The target is a type II toxin-antitoxin system RelE/ParE family toxin from Collinsella tanakaei.

Target sequence: MRAVFSDAAVEDLESIERYILSYRDEPFLERFEEGLAALVRSIAERPWSRPVYQFPPGAEPTMEYRSANTYNYKVFYRVDEPSDTVIVYRILHVRSDFTRVF

Starting antibody Fv, with VH and VL each numbered sequentially: VH: EVQLVESGGGVVQPGRSLRLSCAASGFLFELKAMHWVRQAPGKGLEWVAVIKRNSDTIYYADSVKGRFTISRDNSKSTLYLQMNNLRAEDTAVYYCARALYYYSGDSGKKSSVLIYWGQGTLVTVSS VL: QSVLTQPPSVSAAPGQKVTISCSGSSSNIGRYAVSWYQQLPGTAPKLLIYDNSLRLSGIPDRFSGSKSGTSATLGITGLQTGDEADYYCGTDDGSGDRWVFGGGTKLTVL

Here is the predicted structure of the unmutated complex.
């Protein structure tokens, strides 16, 4: 499948990159970007291999999201079979309150 | 490792065409704005063109507008510069560079920075 | 002509301090954050400073940046012979879709 990114996911990624740069940690920024690219390729190749994320009862969003981790970040995505597309919706730090952003 | 590798430079006669490539690796190329920047021998850096993600926004420097075309192939992680009607003043090392967009901590204004650069490819336009 | 104005050259002895100015307009430096680039002889440019004053990872704190109005300044203290390079300021211009550079400043360490 091909991968596309929501506007929110693009903004998430830009915020993460700026955050890493603010600590002057260019070596980690390079590893993170490479790891994220590899994760997105893996998701696009095997889109159903990752679990559906289980939100707390009463806090479920209207749609189901699958998730996968790289470093301290979680990628939330859906599979759109009619378009043969993986849609990355959010890229969030694992300590974020996910119920506030869906 | 993040890498940008330019190729396709060479010696060409005025009025001819040349196509440059920039092979990218180590990041999600399709999500990044990409630039071409050139440097004539012994001169400073001159911005040439930008292409935003998904090829949705393109801008050129006035010195190349109408002669150069920036493009990208996201499936190959490759940036291109088609250079037509070349002139002696187009002689330069051509670099590709990757932009990062962010909101300034000082002003809150959306700004960009050219965070990664290739090593360049030389274009010489002479008879 | 470069859109942003820098002195063509500056020089100082090892251990000394220099400043490199970058003068622009309300459509560029007055609106957008400035970044600074070092180009060592025979090499590609590399980013030093972005968001006016933030050093990239691995850049020593003797490099500093600031911005006031439509002007930006790169400061280098404790000069070393390895600092001999060309230095460029750069920023967005107009509606934020174009990029502009300064003309570059050649730093010579005597």
């Amino acid at each position: 499948m091909r991968a596309v990114f929501s506007d929110a996911a693009v903004e998430d990624l830009e915020s993460i990159e700026r955050y890493i740069l603010s600590y002057r940690d260019e070596p980690f920024l390079e590893r993170f970007e490479e790891g994220l690219a590899a994760l997105v390729r893996s998701i696009a190749e095997r889109p159903w291999s990752r679990p559906v994320y289980q939100f707390p009862p009463g806090a479920e969003p209207t749609m189901e999201y699958r998730s996968a981790n790289t470093y301290n970040y979680k990628v939330f995505y859906r599979v759109d079979e009619p378009s043969d597309t993986v849609i990355v919706y959010r890229i969030l730090h694992v300590r974020s309150d996910f119920t506030r952003v869906f | 490792e993040v890498q940008l590798v330019e190729s396709g430079g060479g010696v060409v006669q005025p009025g001819r065409s040349l196509r440059l490539s920039c092979a990218a690796s180590g990041f999600l190329f399709e999500l990044k704005a990409m630039h071409w920047v050139r440097q004539a021998p012994g001169k400073g850096l001159e911005w040439v063109a930008v292409i935003k993600r998904n090829s949705d926004t393109i801008y050129y420097a006035d010195s190349v507008k109408g002669r150069f075309t920036i493009s990208r192939d996201n499936s190959k992680s490759t940036l291109y510069l088609q250079m037509n009607n070349l002139r002696a003043e187009d002689t330069a090392v051509y670099y590709c560079a990757r932009a990062l967009y962010y909101y300034s901590g000082d002003s809150g204004k959306k700004s960009s920075v050219l965070i990664y650069w290739g090593q360049g490819t030389l274009v010489t336009v002479s008879s | 002509q470069s859109v942003l104005t820098q002195p063509p050259s500056v020089s100082a002895a090892p251990g000394q301090k220099v400043t490199i100015s970058c003068s622009g307009s309300s459509s560029n430096i007055g609106r957008y954050a400035v970044s600074w680039y070092q180009q060592l002889p025979g090499t590609a440019p590399k980013l030093l400073i972005y968001d006016n004053s933030l050093r990239l990872s691995g850049i020593p704190d003797r490099f500093s940046g600031s911005k006031s109005g439509t002007s930006a300044t790169l400061g280098i203290t404790g000069l070393q012979t390895g600092d001999e390079a060309d230095y460029y300021c750069g920023t967005d211009d107009g509606s934020g879709d174009r990029w502009v550079f300064g003309g570059g400043t050649k730093l010579t360490v005597l």

All structures and effects described here come from computational prediction, not from measurement.

The first trial is VH L100G + Y103T, both in CDR-H3. VH Leu100 packs against target Glu17, and VH Tyr103 grazes target Arg18. The pair is likely to be highly detrimental to binding relative to the starting design, which remains the working design. The variant has no reliable pose. Glycine removes a packing side chain and may loosen the loop, but the effects of the two replacements cannot be separated.

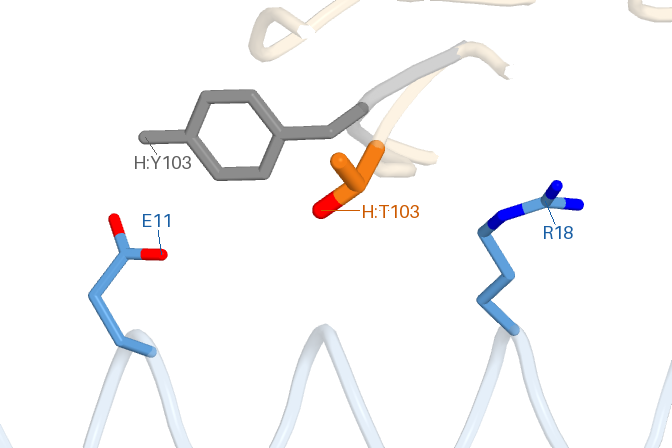
VH Y103T is overlaid on the earlier pose near target Glu11 and Arg18, with the old side chain gray, the new one orange and target residues blue. Dashes in these pictures mark polar contacts in a single prediction; the description keeps to bonds found in a majority of the models.

The next trial combines VH L31R + VL L54M. VH Leu31, in CDR-H1, rests on target Phe5, while VL Leu54, in CDR-L2, only brushes target Arg18. Assessed against the target, this variant is predicted to bind far less strongly than the working design, and it is dropped. Its placement is uncertain. Putting a charge against a nonpolar surface is the more suspect change, though this pair alone cannot show that.

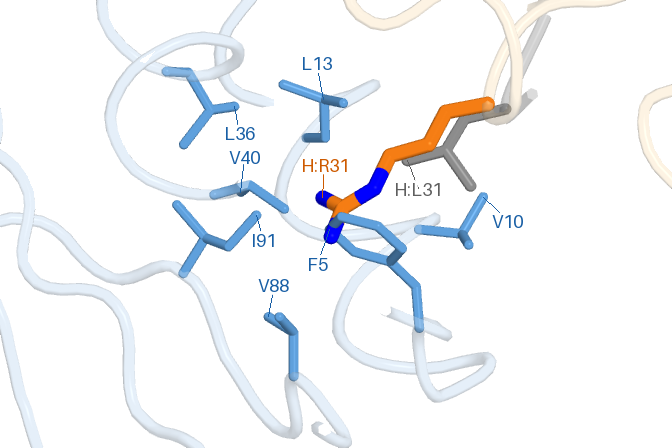
VH L31R is overlaid on the earlier pose near target Phe5, Val10, Leu13 and Leu36.

VH G26K adds a side chain to a CDR-H1 glycine whose backbone hydrogen-bonds to that of target Glu34. This is probably a neutral change, and it is not kept. The lysine packs against target Glu34 without forming a salt bridge, and the backbone bond disappears. VH Tyr116 gains contact with target Leu29, while VH Leu28 loses target Val40. These and other small shifts seem to cancel.

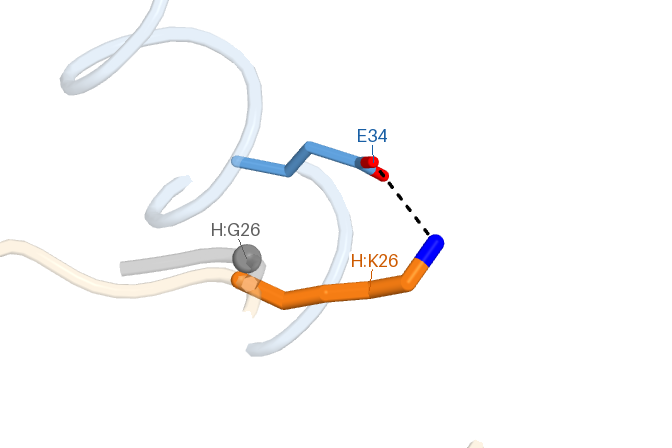
VH G26K is shown beside target Glu34.

VH L31R is now tried alone, again replacing the leucine on target Phe5. We'd expect binding to be much weaker than the working design's, so the leucine stays. No dependable pose emerges. This replacement is enough to account for the earlier loss with VL L54M, probably because a bulky, charged arginine is hard to accommodate among target Phe5, Val10 and Leu13.

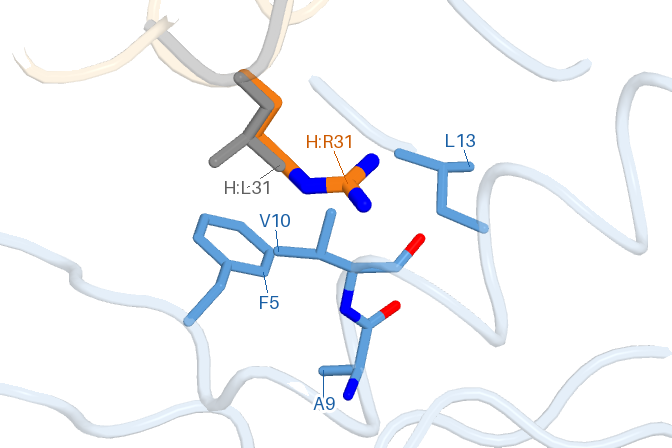
VH L31R is overlaid on the earlier pose near target Phe5, Ala9, Val10 and Leu13.

In VH L28D + R53K, VH Leu28 starts out packed against target Phe5, Leu36, Ala37 and Val40. VH Arg53, in CDR-H2, forms a salt bridge with target Asp7 and lies against target Val10. With these replacements, predicted binding weakens sharply, and neither is kept. The complex cannot be modelled with confidence. Lysine preserves the positive charge, whereas aspartate brings a carboxylate to a hydrophobic patch, making it the likelier cause.

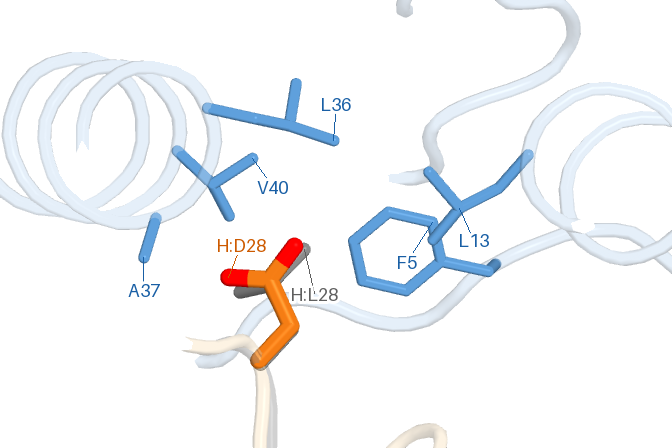
VH L28D is overlaid on the earlier pose near target Phe5, Leu36, Ala37 and Val40.

VH L31M + R98S replaces the leucine on target Phe5 and a CDR-H3 arginine that forms salt bridges with target Glu17 and Glu33. The combination is likely to be very harmful to binding, and the working design stands. There is no trustworthy pose to inspect. Methionine is still hydrophobic, but serine cannot bridge two glutamates, so the lost charge is a plausible explanation. A poor methionine fit remains possible.

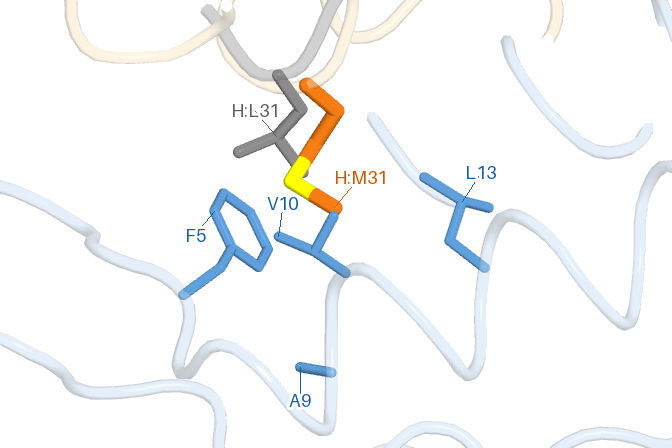
VH L31M is shown with target Phe5, Ala9, Val10 and Leu13.

VL L56S changes a CDR-L2 leucine that packs against target Glu26. The variant is predicted to bind much less strongly than the working design and is set aside. It finds no clear position on the target. Serine may simply be too short to cover the surface that leucine reaches.

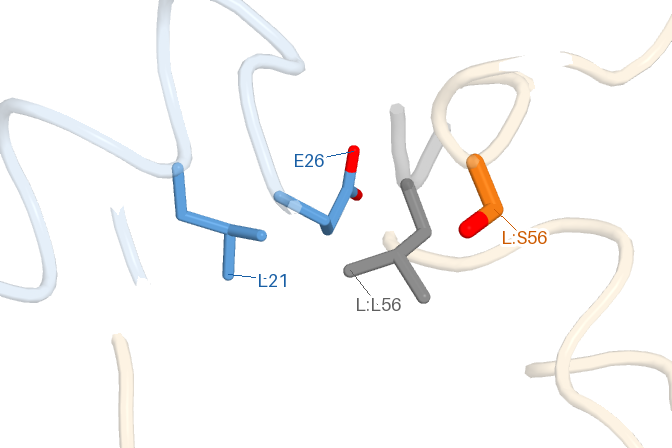
VL L56S is shown with target Leu21 and Glu26.

VH Y101S replaces a CDR-H3 tyrosine that makes only glancing contact with target Glu14. The result is probably a better binder, and it becomes the working design. The serine also does little more than brush target Glu14, but VL Tyr50 gains a hydrogen bond to target Ser22. The local contacts do not explain the gain, though removing a bulky ring may let the Fv settle differently.

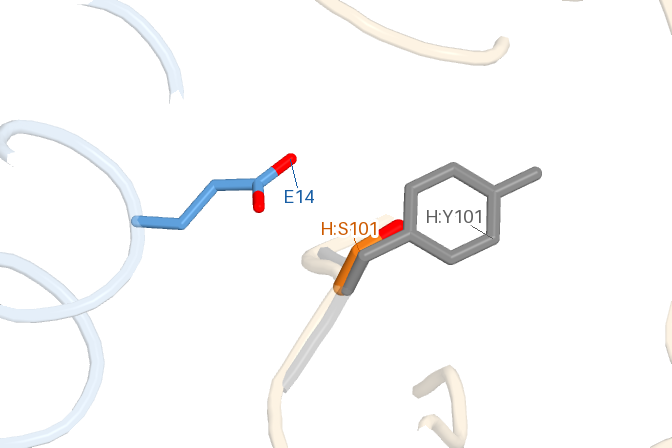
VH Y101S is shown beside target Glu14.

Next comes VH K32Y + Y103R. VH Lys32, in CDR-H1, forms a salt bridge with target Glu17, and VH Tyr103 lightly touches target Glu11 and Arg18. For this variant, we'd expect stronger binding than the working design's, and both replacements are carried forward. VH Tyr32 hydrogen-bonds to target Glu17 and packs against it, while VH Arg103 makes a backbone hydrogen bond with target Arg18. VH Ile115 gains packing on target Leu21, although VH Arg98 loses its bridge to target Glu17. Added packing and hydrogen bonding may outweigh the lost charge pairs, but neither replacement can be credited alone.

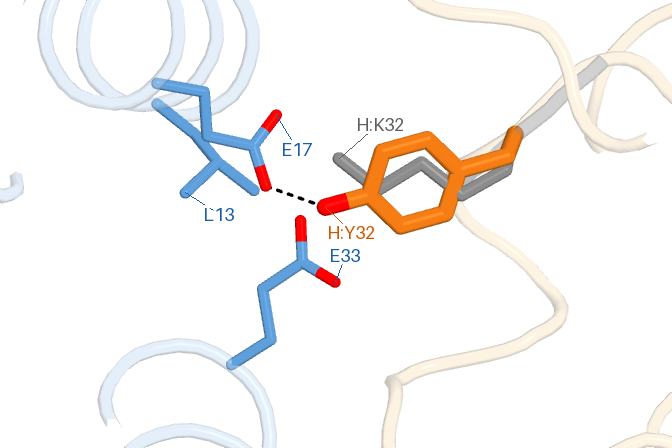
VH K32Y is shown with target Leu13, Glu17 and Glu33.

VH L28R alters the leucine seated on target Phe5, Leu36, Ala37 and Val40. With this replacement, modelled binding falls steeply, so the leucine is retained. No convincing pose is found. Variants with either sign of charge here have now fared badly, which suggests that the patch needs a nonpolar partner.

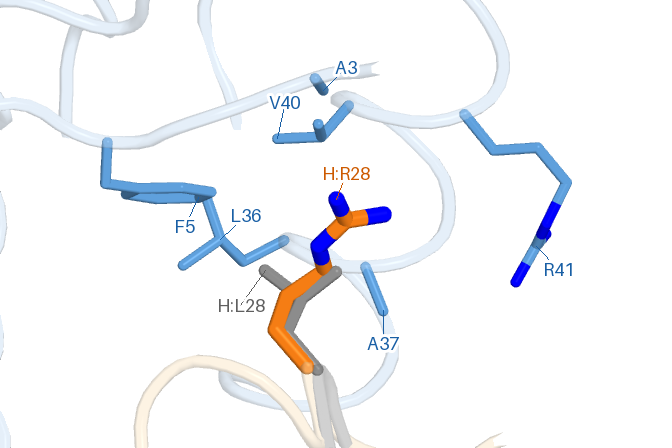
VH L28R is overlaid on target Phe5, Leu36, Ala37, Val40 and Arg41.

VH R98N + VL Y50S changes both chains. VH Arg98 currently pairs with target Glu33, and the framework residue VL Tyr50 packs on target Leu21 and hydrogen-bonds to target Ser22. The pair is likely to be strongly detrimental to binding and is discarded. The pose is again unresolved. Asparagine lacks the charge and serine lacks the aromatic surface, and either loss could be responsible.

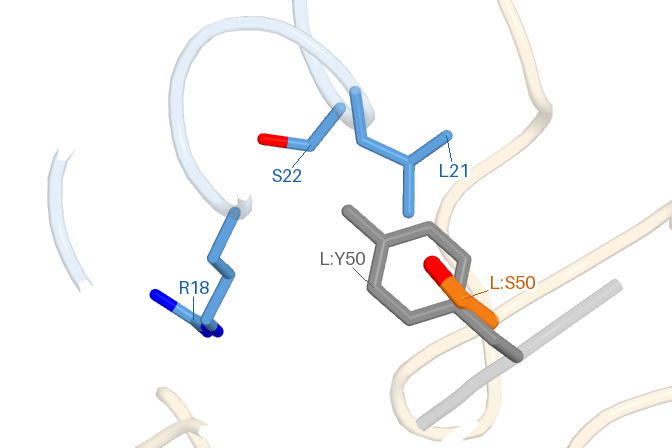
VL Y50S is shown with target Arg18, Leu21 and Ser22.

The following trial is VH S101E + VL L56R. In the working design, VH Ser101 skims target Glu14, and VL Leu56 now makes only faint contact with target Leu21. This variant is predicted to bind far more strongly, and it becomes the working design. VL Arg56 packs on target Leu21, VH Arg98 regains its bridge to target Glu17, and VH Tyr116 packs against and hydrogen-bonds to target Glu33. Hydrogen bonds from VH Gly26 to target Glu34 and from VL Ser57 to target Arg24 are lost.

Arginine's long aliphatic stem may supply packing that serine could not at VL position 56. VH Glu101, however, sits near the like-charged target Glu14, which would normally be unfavorable. The gain belongs to the pair and does not show that the glutamate helps.

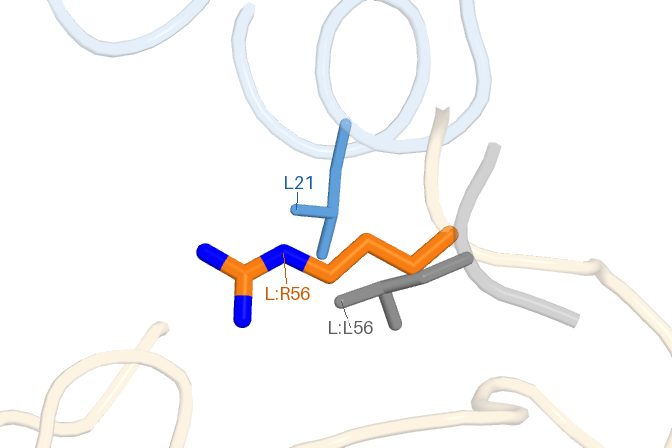
VL L56R is shown beside target Leu21.

VH E30A + VL L54M involves a CDR-H1 glutamate with no lasting target contact and a leucine at the fringe of target Arg18 and Ser22. This is probably a worse binder, and it is not adopted. The new residues engage the target no more than the old ones. VH Tyr116 loses its hydrogen bond to target Glu33, while VH Gly26 recovers its bond to target Glu34. Direct contacts offer no explanation, so the effect may come through loop shape or overall charge.

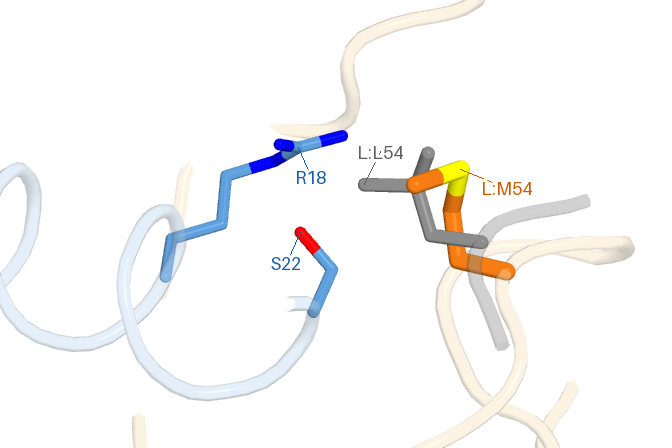
VL L54M is shown with target Arg18 and Ser22.

In VH E101D + VL S57A, the glutamate lies close to target Glu14. The CDR-L2 serine shares a backbone-to-backbone hydrogen bond with target Leu21 and also bonds to the backbone of target Tyr23. We'd expect binding on par with the working design's, which stays in place. Aspartate remains near target Glu14, and alanine keeps the bond to target Leu21 while losing the one to target Tyr23. Unless the two effects offset each other, the serine hydroxyl appears dispensable.

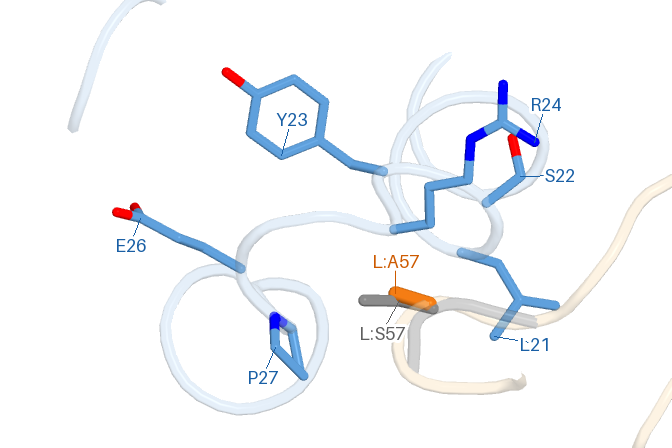
VL S57A is shown with target Leu21, Ser22, Tyr23 and Arg24.

VH Y116D replaces a CDR-H3 tyrosine that packs against target Glu30 and Glu33 and hydrogen-bonds to the latter. With this replacement, computed binding weakens greatly, and the tyrosine stays. The aspartate makes no sustained contact. VH Val2 also loses target Glu30, VH Leu28 loses target Val40, and VH Arg98 loses its bridge to target Glu17. A short, negative side chain probably both removes packing and repels this acidic helix face.

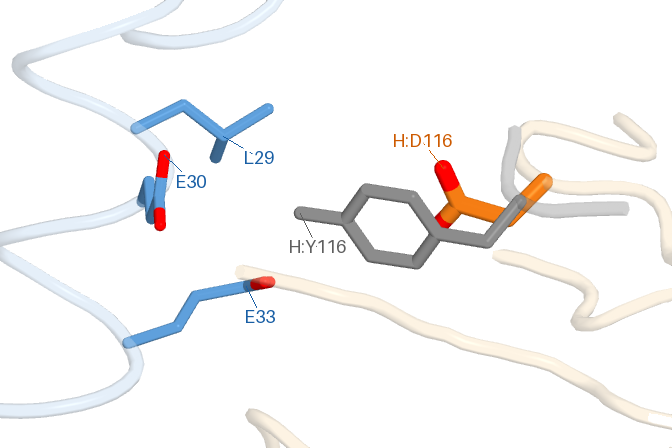
VH Y116D is shown with target Leu29, Glu30 and Glu33.

VL R55Y + S57L changes two CDR-L2 residues. VL Arg55 sits near the like-charged target Arg24, and VL Ser57 hydrogen-bonds to the backbone at target Leu21 and Tyr23. The pair is likely to be very detrimental to binding and is not kept. The tyrosine finds no stable contact, and the leucine packs on target Arg24 and Asp25 without the serine's hydrogen bonds. VL Arg56 gains a salt bridge to target Glu26, but VH Lys110 loses its bridge to target Glu11, and packing on target Leu21 and Ser22 is reduced. Leucine may be too bulky for the close backbone approach that serine and alanine allow, though the tyrosine could also contribute.

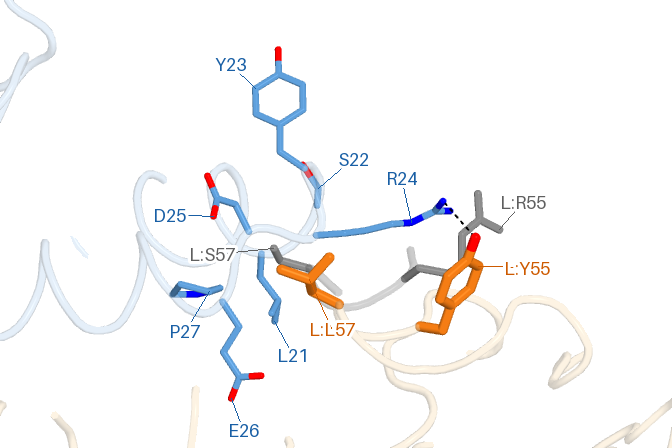
VL S57L and R55Y are shown along the target segment from Leu21 to Pro27.

The best design overall carries VH K32Y + Y101E + Y103R + VL L56R. It has a confidently modelled interface and is predicted to bind far more strongly than the starting design.

Its sequence is: VH: EVQLVESGGGVVQPGRSLRLSCAASGFLFELYAMHWVRQAPGKGLEWVAVIKRNSDTIYYADSVKGRFTISRDNSKSTLYLQMNNLRAEDTAVYYCARALEYRSGDSGKKSSVLIYWGQGTLVTVSS VL: QSVLTQPPSVSAAPGQKVTISCSGSSSNIGRYAVSWYQQLPGTAPKLLIYDNSLRRSGIPDRFSGSKSGTSATLGITGLQTGDEADYYCGTDDGSGDRWVFGGGTKLTVL

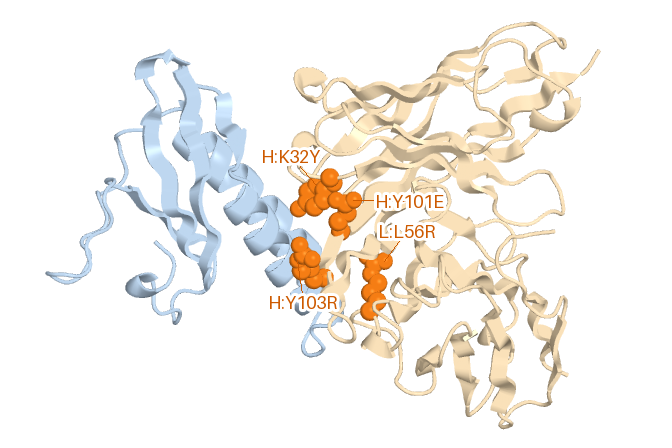
The whole final complex is shown with the target pale blue, the binder pale orange and the side chains that differ from the start as orange spheres.

The predictions favor a binder that covers the target's hydrophobic patch at Phe5, Leu36, Ala37 and Val40 with nonpolar side chains, here VH Leu28 and Leu31. Along the acidic helices, they favor positive charges and tyrosines. VH Arg98 bridges target Glu17 and Glu33, VH Tyr32 hydrogen-bonds to both, and VH Tyr116 lies across target Glu30 and Glu33. VH Arg53, Arg103 and Lys110 together pair with target Glu11 and Glu14, although their individual contributions are untested.

Around target Leu21 and Ser22, the predictions favor the ring of VL Tyr50, a long side chain at VL position 56 and a small one at VL position 57. They argue against charge at VH positions 28 and 31, aspartate at VH position 116 and serine at VL position 56. Shortening VH Arg98 also looks risky, though it was tried only in pairs. Like charges at the edge of the interface, as at VH Glu101 and VL Arg55, appear tolerable, so removing one is no guarantee of better predicted binding.